# A helical minibinder against a DUF2059 domain-containing protein

The surface that the binder covers on this DUF2059 domain-containing protein, from Gammaproteobacteria, is mostly helical and rich in methionine. Aliphatic and aromatic side chains lie among the methionines, and a loop adds charged residues. The binder has 71 residues, arranged as two helices joined by a loop. All structures here are models, and the effects on binding are computed estimates that no experiment has tested.

Target sequence: MKKSLTALLLGASLLTLPAMAGEVDRRAQVEELLNAMKADSLMDSIYSQMDGMMQQMAAQLQVKDSEREQFTAYTQKVIQLITDEMGWNKIKGPMVDIYVNNYSEKELADMLAFYRSESGQSMVNKMPAVMQQSMQYTMGMMQQLTPKIQAMSQEFQQQLQASREQAQSSKQ

Starting binder: GKAELAVAIIEASLKAQKAEKEVIEQYKEYEKSKGKGGKEKEAAEKLVEKENNYIFAEFKVILLKFYYDLS

In silico complex, binder last:
């Protein structure tokens, strides 16, 4: 028949093993989590995104062809320095440390399971476009608020000046 | 959290738009200054400064979006 003492000893060993594996697995799970989130490919795209924006600027300004090469060489040099000093190779280690120090083993396991799922991968792939659309909407709202705030500020300044003039007149 | 990063991204995006306009305006001053010796040099130095400000402002937006996606 079954040996409950053997099962208890194995159970205690299994409890100890998962706890030790959990700490090691947290660092490995964070690395897998960041890979599932495509953090490396997102950071690898920074150079091309910034270069594209600067080329659009040069075109909008109608920079002459002879000056465009100098403009491009300078801006690419600055962008290259930024990516060399702040690219994924430089930030991955600190990011792993931050995640390990701030999330429990269970939280990391649940996050990794989500980002590995079909819905998690769909969200990762769609998030840049969703974020851009969300930002466009919010930026439009902010632009509508700016003239209203400017009008309120003008009314407030007129109110302050009128109060100061009334106080001066009352003293006479 | 994600809410604080979203606010930071909006603020950084507005500053990047302002920095872009400053480059456009300073480029016009640089073009007007061509052939005018010291005025051309001064305008070119300011243009480089405005370009650097724009590059850093856009990088900040991209970096904040990266951290937003990770949170």
């Amino acid at each position: 028949m079954k040996k409950s003492l053997t099962a208890l000893l194995l159970g205690a060993s299994l409890l100890t093993l998962p706890a030790m594996a959990g700490e090691v697995d947290r660092r490995a799970q964070v690395e897998e989590l960041l890979n599932a989130m495509k953090a490396d490919s997102l950071m690898d795209s920074i150079y091309s995104q910034m270069d594209g924006m600067m080329q659009q600027m040069a075109a909008q300004l109608q920079v002459k062809d002879s000056e465009r090469e100098q403009f491009t060489a300078y801006t690419q040099k600055v962008i290259q320095l930024i990516t060399d000093e702040m690219g994924w190779n430089k930030i991955k280690g600190p990011m792993v440390d931050i995640y390990v120090n701030n999330y429990s083993e269970k939280e990391l396991a649940d996050m990794l399971a989500f980002y590995r799922s079909e819905s998690g991968q769909s969200m990762v792939n769609k998030m840049p476009a969703v974020m851009q659309q969300s930002m466009q909407y919010t930026m439009g709202m902010m632009q509508q608020l700016t003239p209203k705030i400017q009008a309120m500020s003008q009314e407030f300044q007129q109110q302050l000046q009128a109060s100061r003039e009334q106080a001066q007149s009352s003293k006479q | 959290g994600k809410a604080e990063l979203a606010v930071a991204i909006i603020e950084a995006s507005l500053k990047a738009q302002k920095a872009e306009k400053e480059v456009i305006e300073q480029y016009k001053e640089y073009e007007k200054s061509k052939g005018k010796g010291g005025k051309e040099k001064e305008a070119a130095e300011k243009l480089v400064e405005k370009e650097n400000n724009y590059i850093f402002a856009e990088f900040k937006v991209i970096l904040l979006k990266f951290y937003y996606d990770l949170s």

Each step edits the parent, meaning the best binder so far, and is judged against it.

## Step 1: I62W and Y67M

Together, these helix 2 edits are predicted to be harmful. One adds a bulky ring and the other removes one, but neither parent nor variant can be placed reliably on the target, so contacts cannot explain the result. Both edits are dropped.

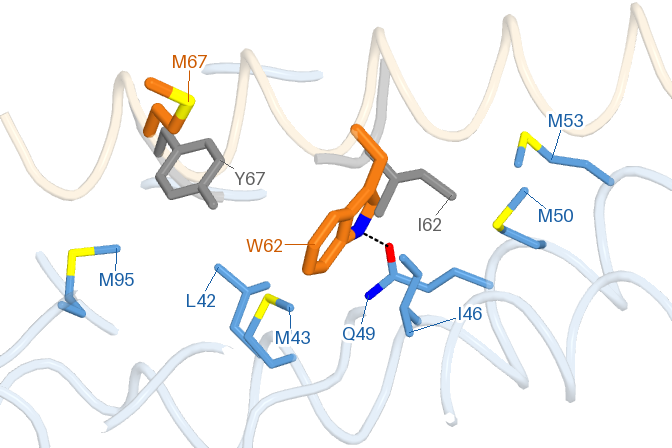
I62W and Y67M, with old side chains in gray, new ones in orange and target residues, including I46, M50 and M95, in blue. Each close-up shows one of several predicted models, with close polar atoms joined by dashes; the text counts only contacts that most of the models share.

## Step 2: I24A

I24A, in helix 1, is predicted to be harmless, with no real gain. The binder's position is uncertain with either side chain, so this says little about the role of I24 in a settled interface. The parent stays.

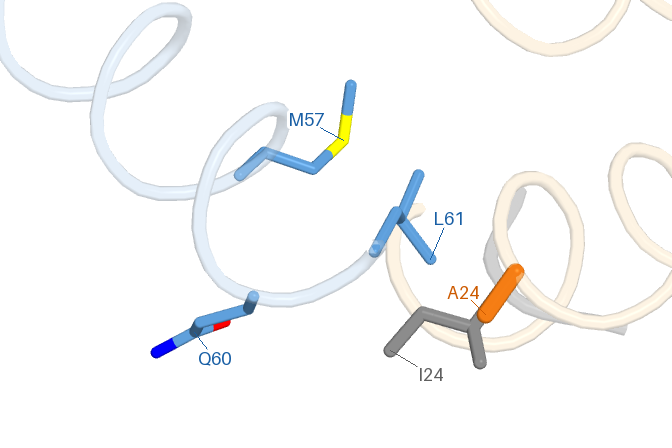
I24A with target residues M57, Q60 and L61.

## Step 3: F56L and D69N

This helix 2 pair is predicted to be very helpful. Unlike its parent, the variant takes a well-defined position, with L56 grazing the target's I82 and N69 lightly meeting the target's L42, M127, P128 and M131.

Removing a negative charge beside those nonpolar residues may lower the cost of burial, and leucine may fit where phenylalanine is too large. Neither edit is tested alone, so the credit belongs to the pair. Both enter the new parent.

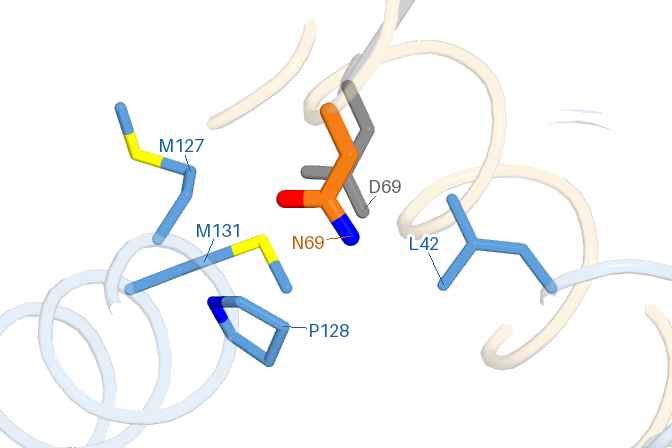
D69N with target residues L42, M127, P128 and M131.

## Step 4: I9L

The helix 1 edit I9L is predicted to be neutral. I9 rests against target M135, while leucine also reaches target M131, and the binder's L14 gains contact with target M139. The added contacts bring no clear benefit, which suggests that either aliphatic shape suits these flexible methionines. I9 is retained.

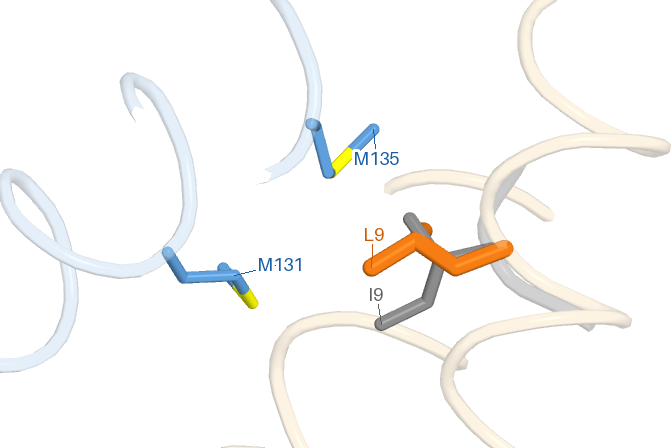
I9L with target residues M131 and M135.

## Step 5: K65I

K65I, in helix 2, is predicted to be very harmful. The parent's lysine lies against target M131, whereas the variant has no dependable placement. Lysine may offer the methionine a flexible hydrocarbon stem while keeping its charged tip in polar surroundings, which a short, branched isoleucine cannot do. The edit is discarded.

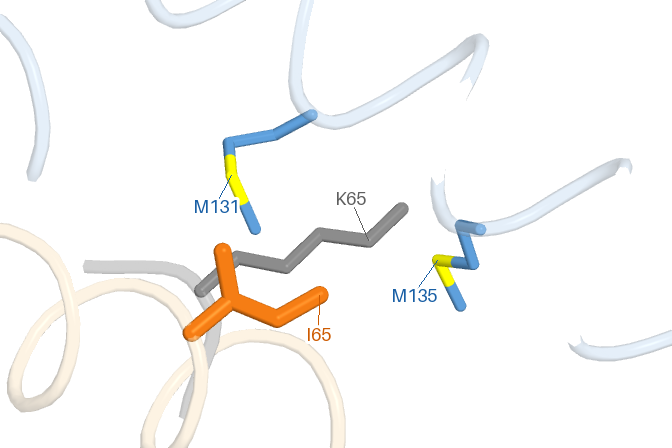
K65I with target residues M131 and M135.

## Step 6: K2Y and N69I

Combining K2Y in helix 1 with N69I in helix 2 is predicted to be harmless but no improvement. K2 brushes target M127, and tyrosine there finds no consistent partner. I69 sits more firmly than asparagine against target L42, M127 and M131. Position 69 therefore seems to accept a nonpolar side chain, although opposing effects of the two edits could cancel. Neither is kept.

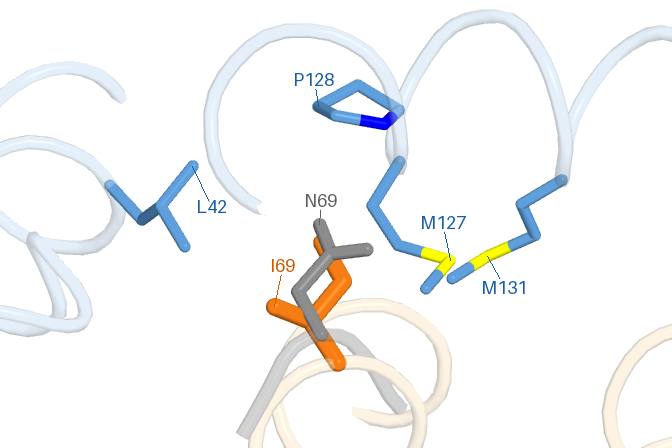
N69I with target residues L42, M127, P128 and M131.

## Step 7: I55F and E58V

These helix 2 edits are predicted to be strongly harmful together. In the parent, I55 nestles among target M50, M54, T75 and V78, and E58 lies along target M53. The variant no longer settles reliably on the target. Phenylalanine may crowd the site, or valine may weaken the helix, but the two effects cannot be separated. The parent stands.

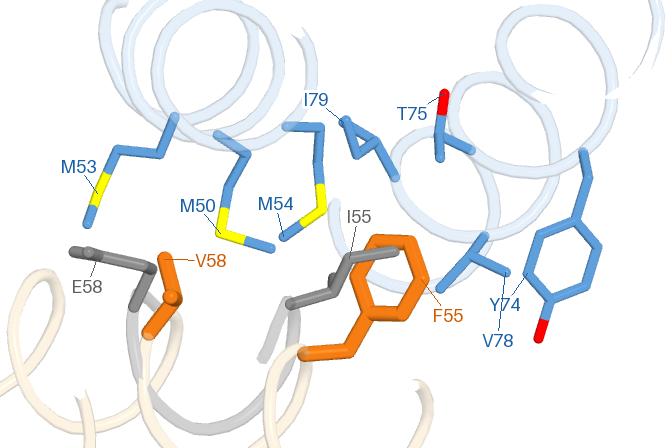
I55F and E58V with target residues including M50, M53, M54, T75 and V78.

## Step 8: I55Y

On its own, I55Y is predicted to be very harmful. The fit of isoleucine against target M50, M54, T75 and V78 gives way to an uncertain placement of the whole binder. A rigid ring is probably too large for this space, and its hydroxyl may be costly to bury. This makes crowding a plausible contributor in step 7 as well. I55 stays.

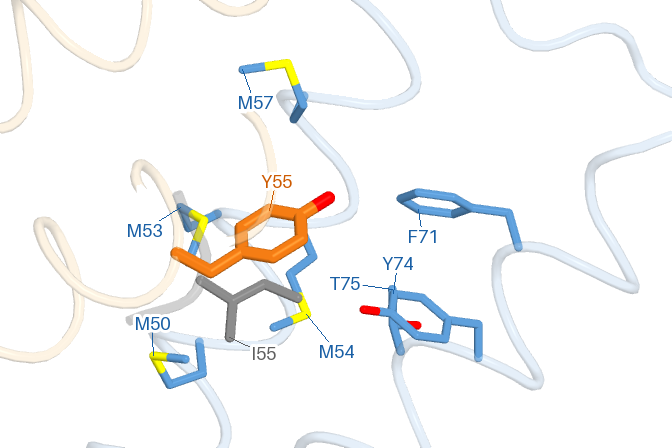
I55Y with target residues including M50, M54, Y74 and T75.

## Step 9: V23W and L56K

Pairing V23W in helix 1 with L56K in helix 2 is predicted to be severely harmful. The parent's V23 meets target M57 and its L56 skims target I82, while the variant's model is too uncertain to show contacts. Excess bulk at 23, a charge near nonpolar surface at 56, or both could be responsible. Neither edit goes forward.

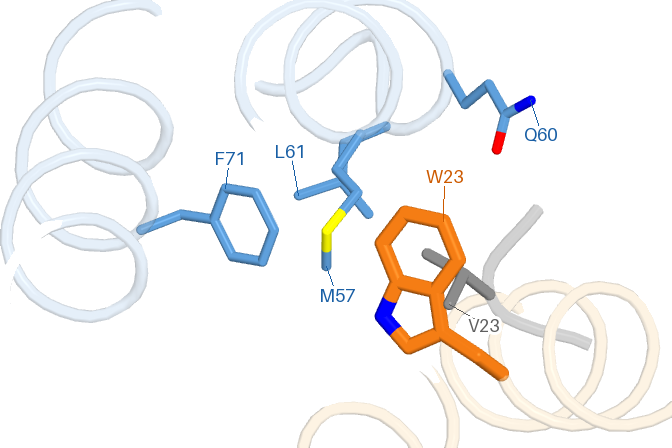
V23W with target residues M57, Q60, L61 and F71.

## Step 10: I55T

I55T is predicted to be harmful. Where isoleucine presses against target M50, M54, T75 and V78, threonine makes only glancing contact with target M50, T75, V78, I79 and I82. A new contact between the binder's L47 and target F71 does not make up the loss. Threonine keeps the branched shape but is smaller and polar, so it probably underfills the site that the aromatic rings seem to overfill. The parent keeps I55.

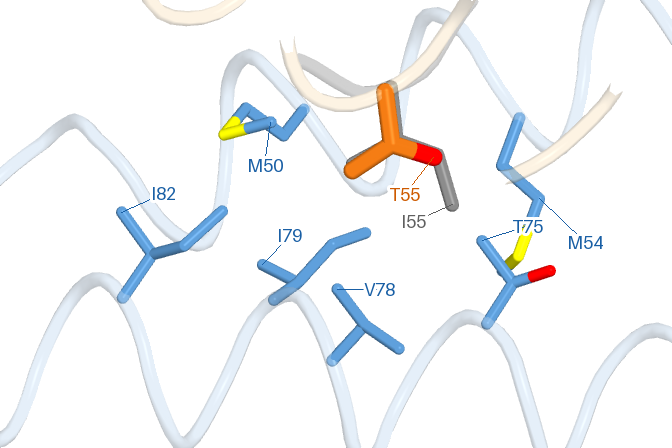
I55T with target residues M50, M54, T75, V78, I79 and I82.

## Step 11: L70A

Near the end of helix 2, L70A is predicted to be very harmful. Leucine fits against target M37, A39 and M95, and with alanine the binder's placement becomes unreliable. L70 likely anchors this end of the helix through a nonpolar patch that a methyl group cannot fill. The edit is rejected.

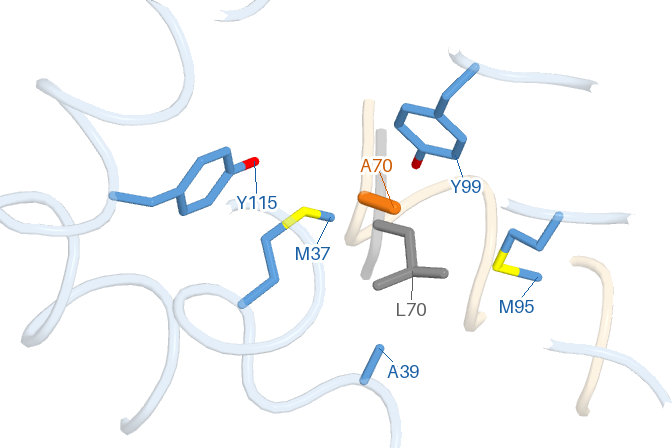
L70A with target residues including M37, A39 and M95.

## Step 12: I10H and Y54A

I10H in helix 1 and Y54A in helix 2 are jointly predicted to be highly harmful. I10 contacts target T138, M139 and M142, of which histidine keeps only M139. Y54 covers target M54 and M57, whereas alanine just reaches target M53. Both helices appear to lose nonpolar contact, though the share of each edit is unknown. The parent is unchanged.

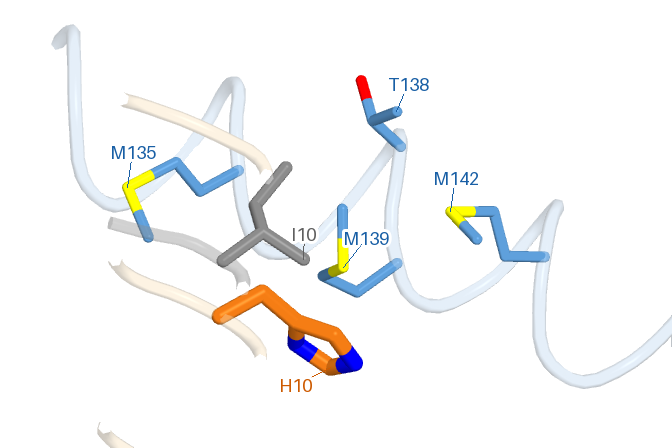
I10H with target residues M135, T138, M139 and M142.

## Step 13: K65H

K65H is predicted to be very harmful. Histidine keeps the contact with target M131 and adds target S134 and M135, but the contacts of helix 1 shift. The binder's I9 loses target M135 and its I10 loses target T138 and M139. Instead, binder S13 and Q17 meet target M142, and Q17 also meets target Q143.

The ring may displace helix 1 from a better nonpolar fit. Together with step 5, this suggests that position 65 needs the slender shape or the charge of lysine, which remains in the parent.

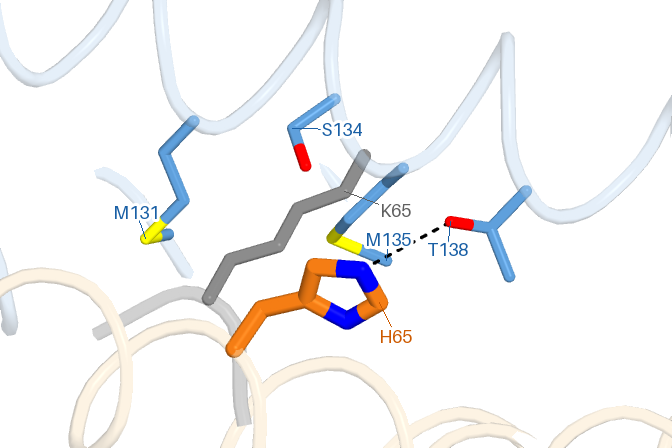
K65H with target residues M131, S134, M135 and T138.

## Step 14: E51I

In helix 2, E51I is predicted to be helpful. Both side chains lie against target F71, so the partner is the same and the chemistry differs. Isoleucine presumably suits the aromatic ring better than glutamate, whose carboxylate prefers water. E51I joins F56L and D69N in the parent.

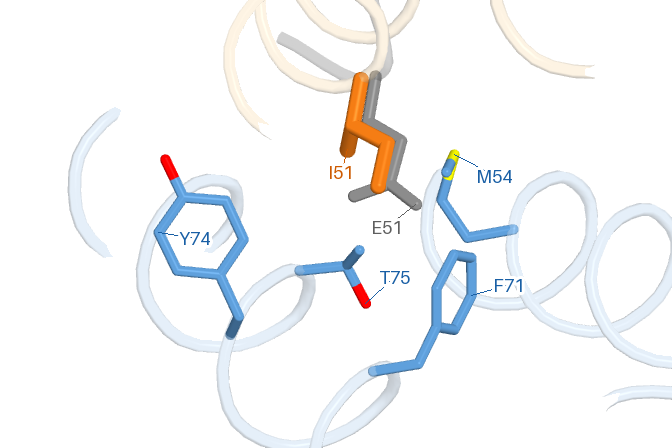
E51I with target residues M54, F71, Y74 and T75.

## Step 15: E58Q

E58Q is predicted to be harmless, leaving the design about level with its parent. Glutamate and glutamine both rest along target M53, so the contact probably depends on their similar stems more than on charge. E58 is retained.

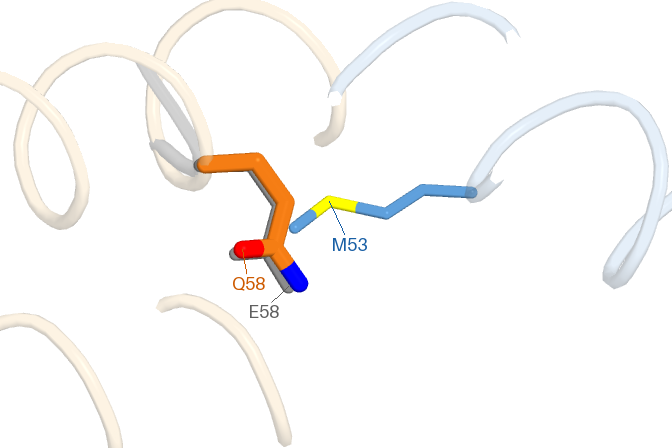
E58Q with target residue M53.

## Step 16: I62K

The helix 2 edit I62K is predicted to be helpful. Lysine preserves the isoleucine's contacts with target I46 and M50 and extends to target Q49. Elsewhere, binder Y54 gains target M53, binder F59 gains target Y47 and binder N69 closes on target M131, while binder I10 loses target M139.

The lysine stem may cover the nonpolar residues while its tip suits the more polar edge by the glutamine. The small adjustments across the interface could also contribute. The edit is kept.

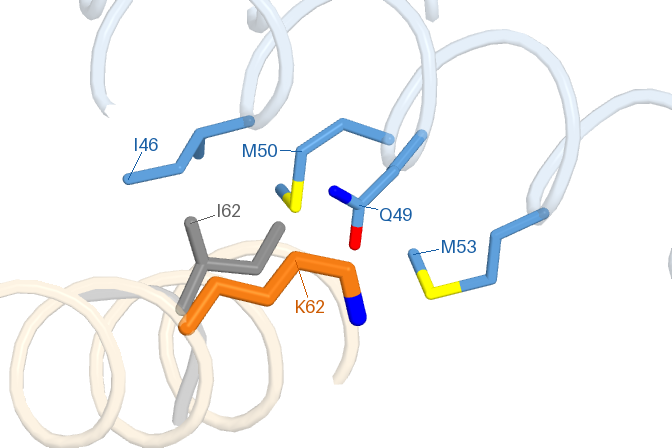
I62K with target residues I46, Q49, M50 and M53.

## The design with E51I, F56L, I62K and D69N

The best design of the series carries these four edits. It is predicted to bind much better than the start, and its modeled interface is well defined.

Final binder: GKAELAVAIIEASLKAQKAEKEVIEQYKEYEKSKGKGGKEKEAAEKLVEKINNYILAEFKVKLLKFYYNLS

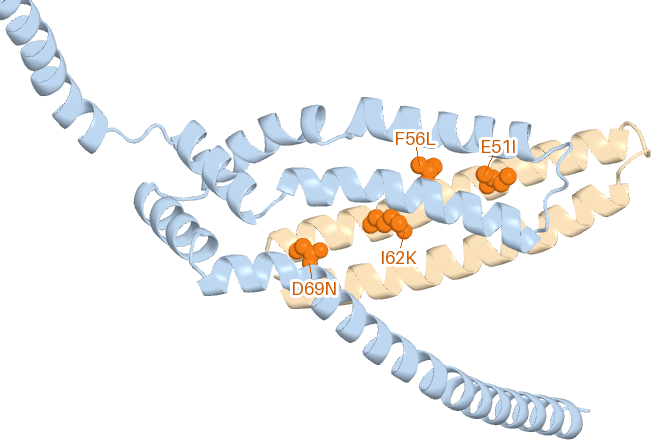
The whole final complex, with the target in pale blue, the binder in pale orange and the side chains that differ from the start as orange spheres.

## What this target wants from a binder

The predictions favor a largely nonpolar face on helix 2, with side chains sized to their sites. They prefer isoleucine at 51 against target F71, isoleucine at 55 against target M54, T75 and V78, and leucine at 70 against target M37, A39 and M95. The binder's F59 and F66 also cover broad nonpolar patches, although no step tests them. I10 and Y54 look worth preserving, and L56 with N69 is favored, but the evidence in each case comes from paired edits.

Lysine is favored at binder positions 62 and 65, where nonpolar surface borders a target glutamine. In the final model, K62 reaches target Q49, and K65 lies on target M131 while hydrogen bonding to target Q132. Binder positions 9 and 58 tolerate conservative edits.

The predictions argue against an aromatic ring or a small polar residue at 55, alanine at 70, and isoleucine or histidine at 65. Tryptophan at 23 or 62 and lysine at 56 also deserve caution, though each is tried only alongside another edit. Even on this methionine-rich surface, the models favor a matching shape over simply adding bulk or hydrophobicity.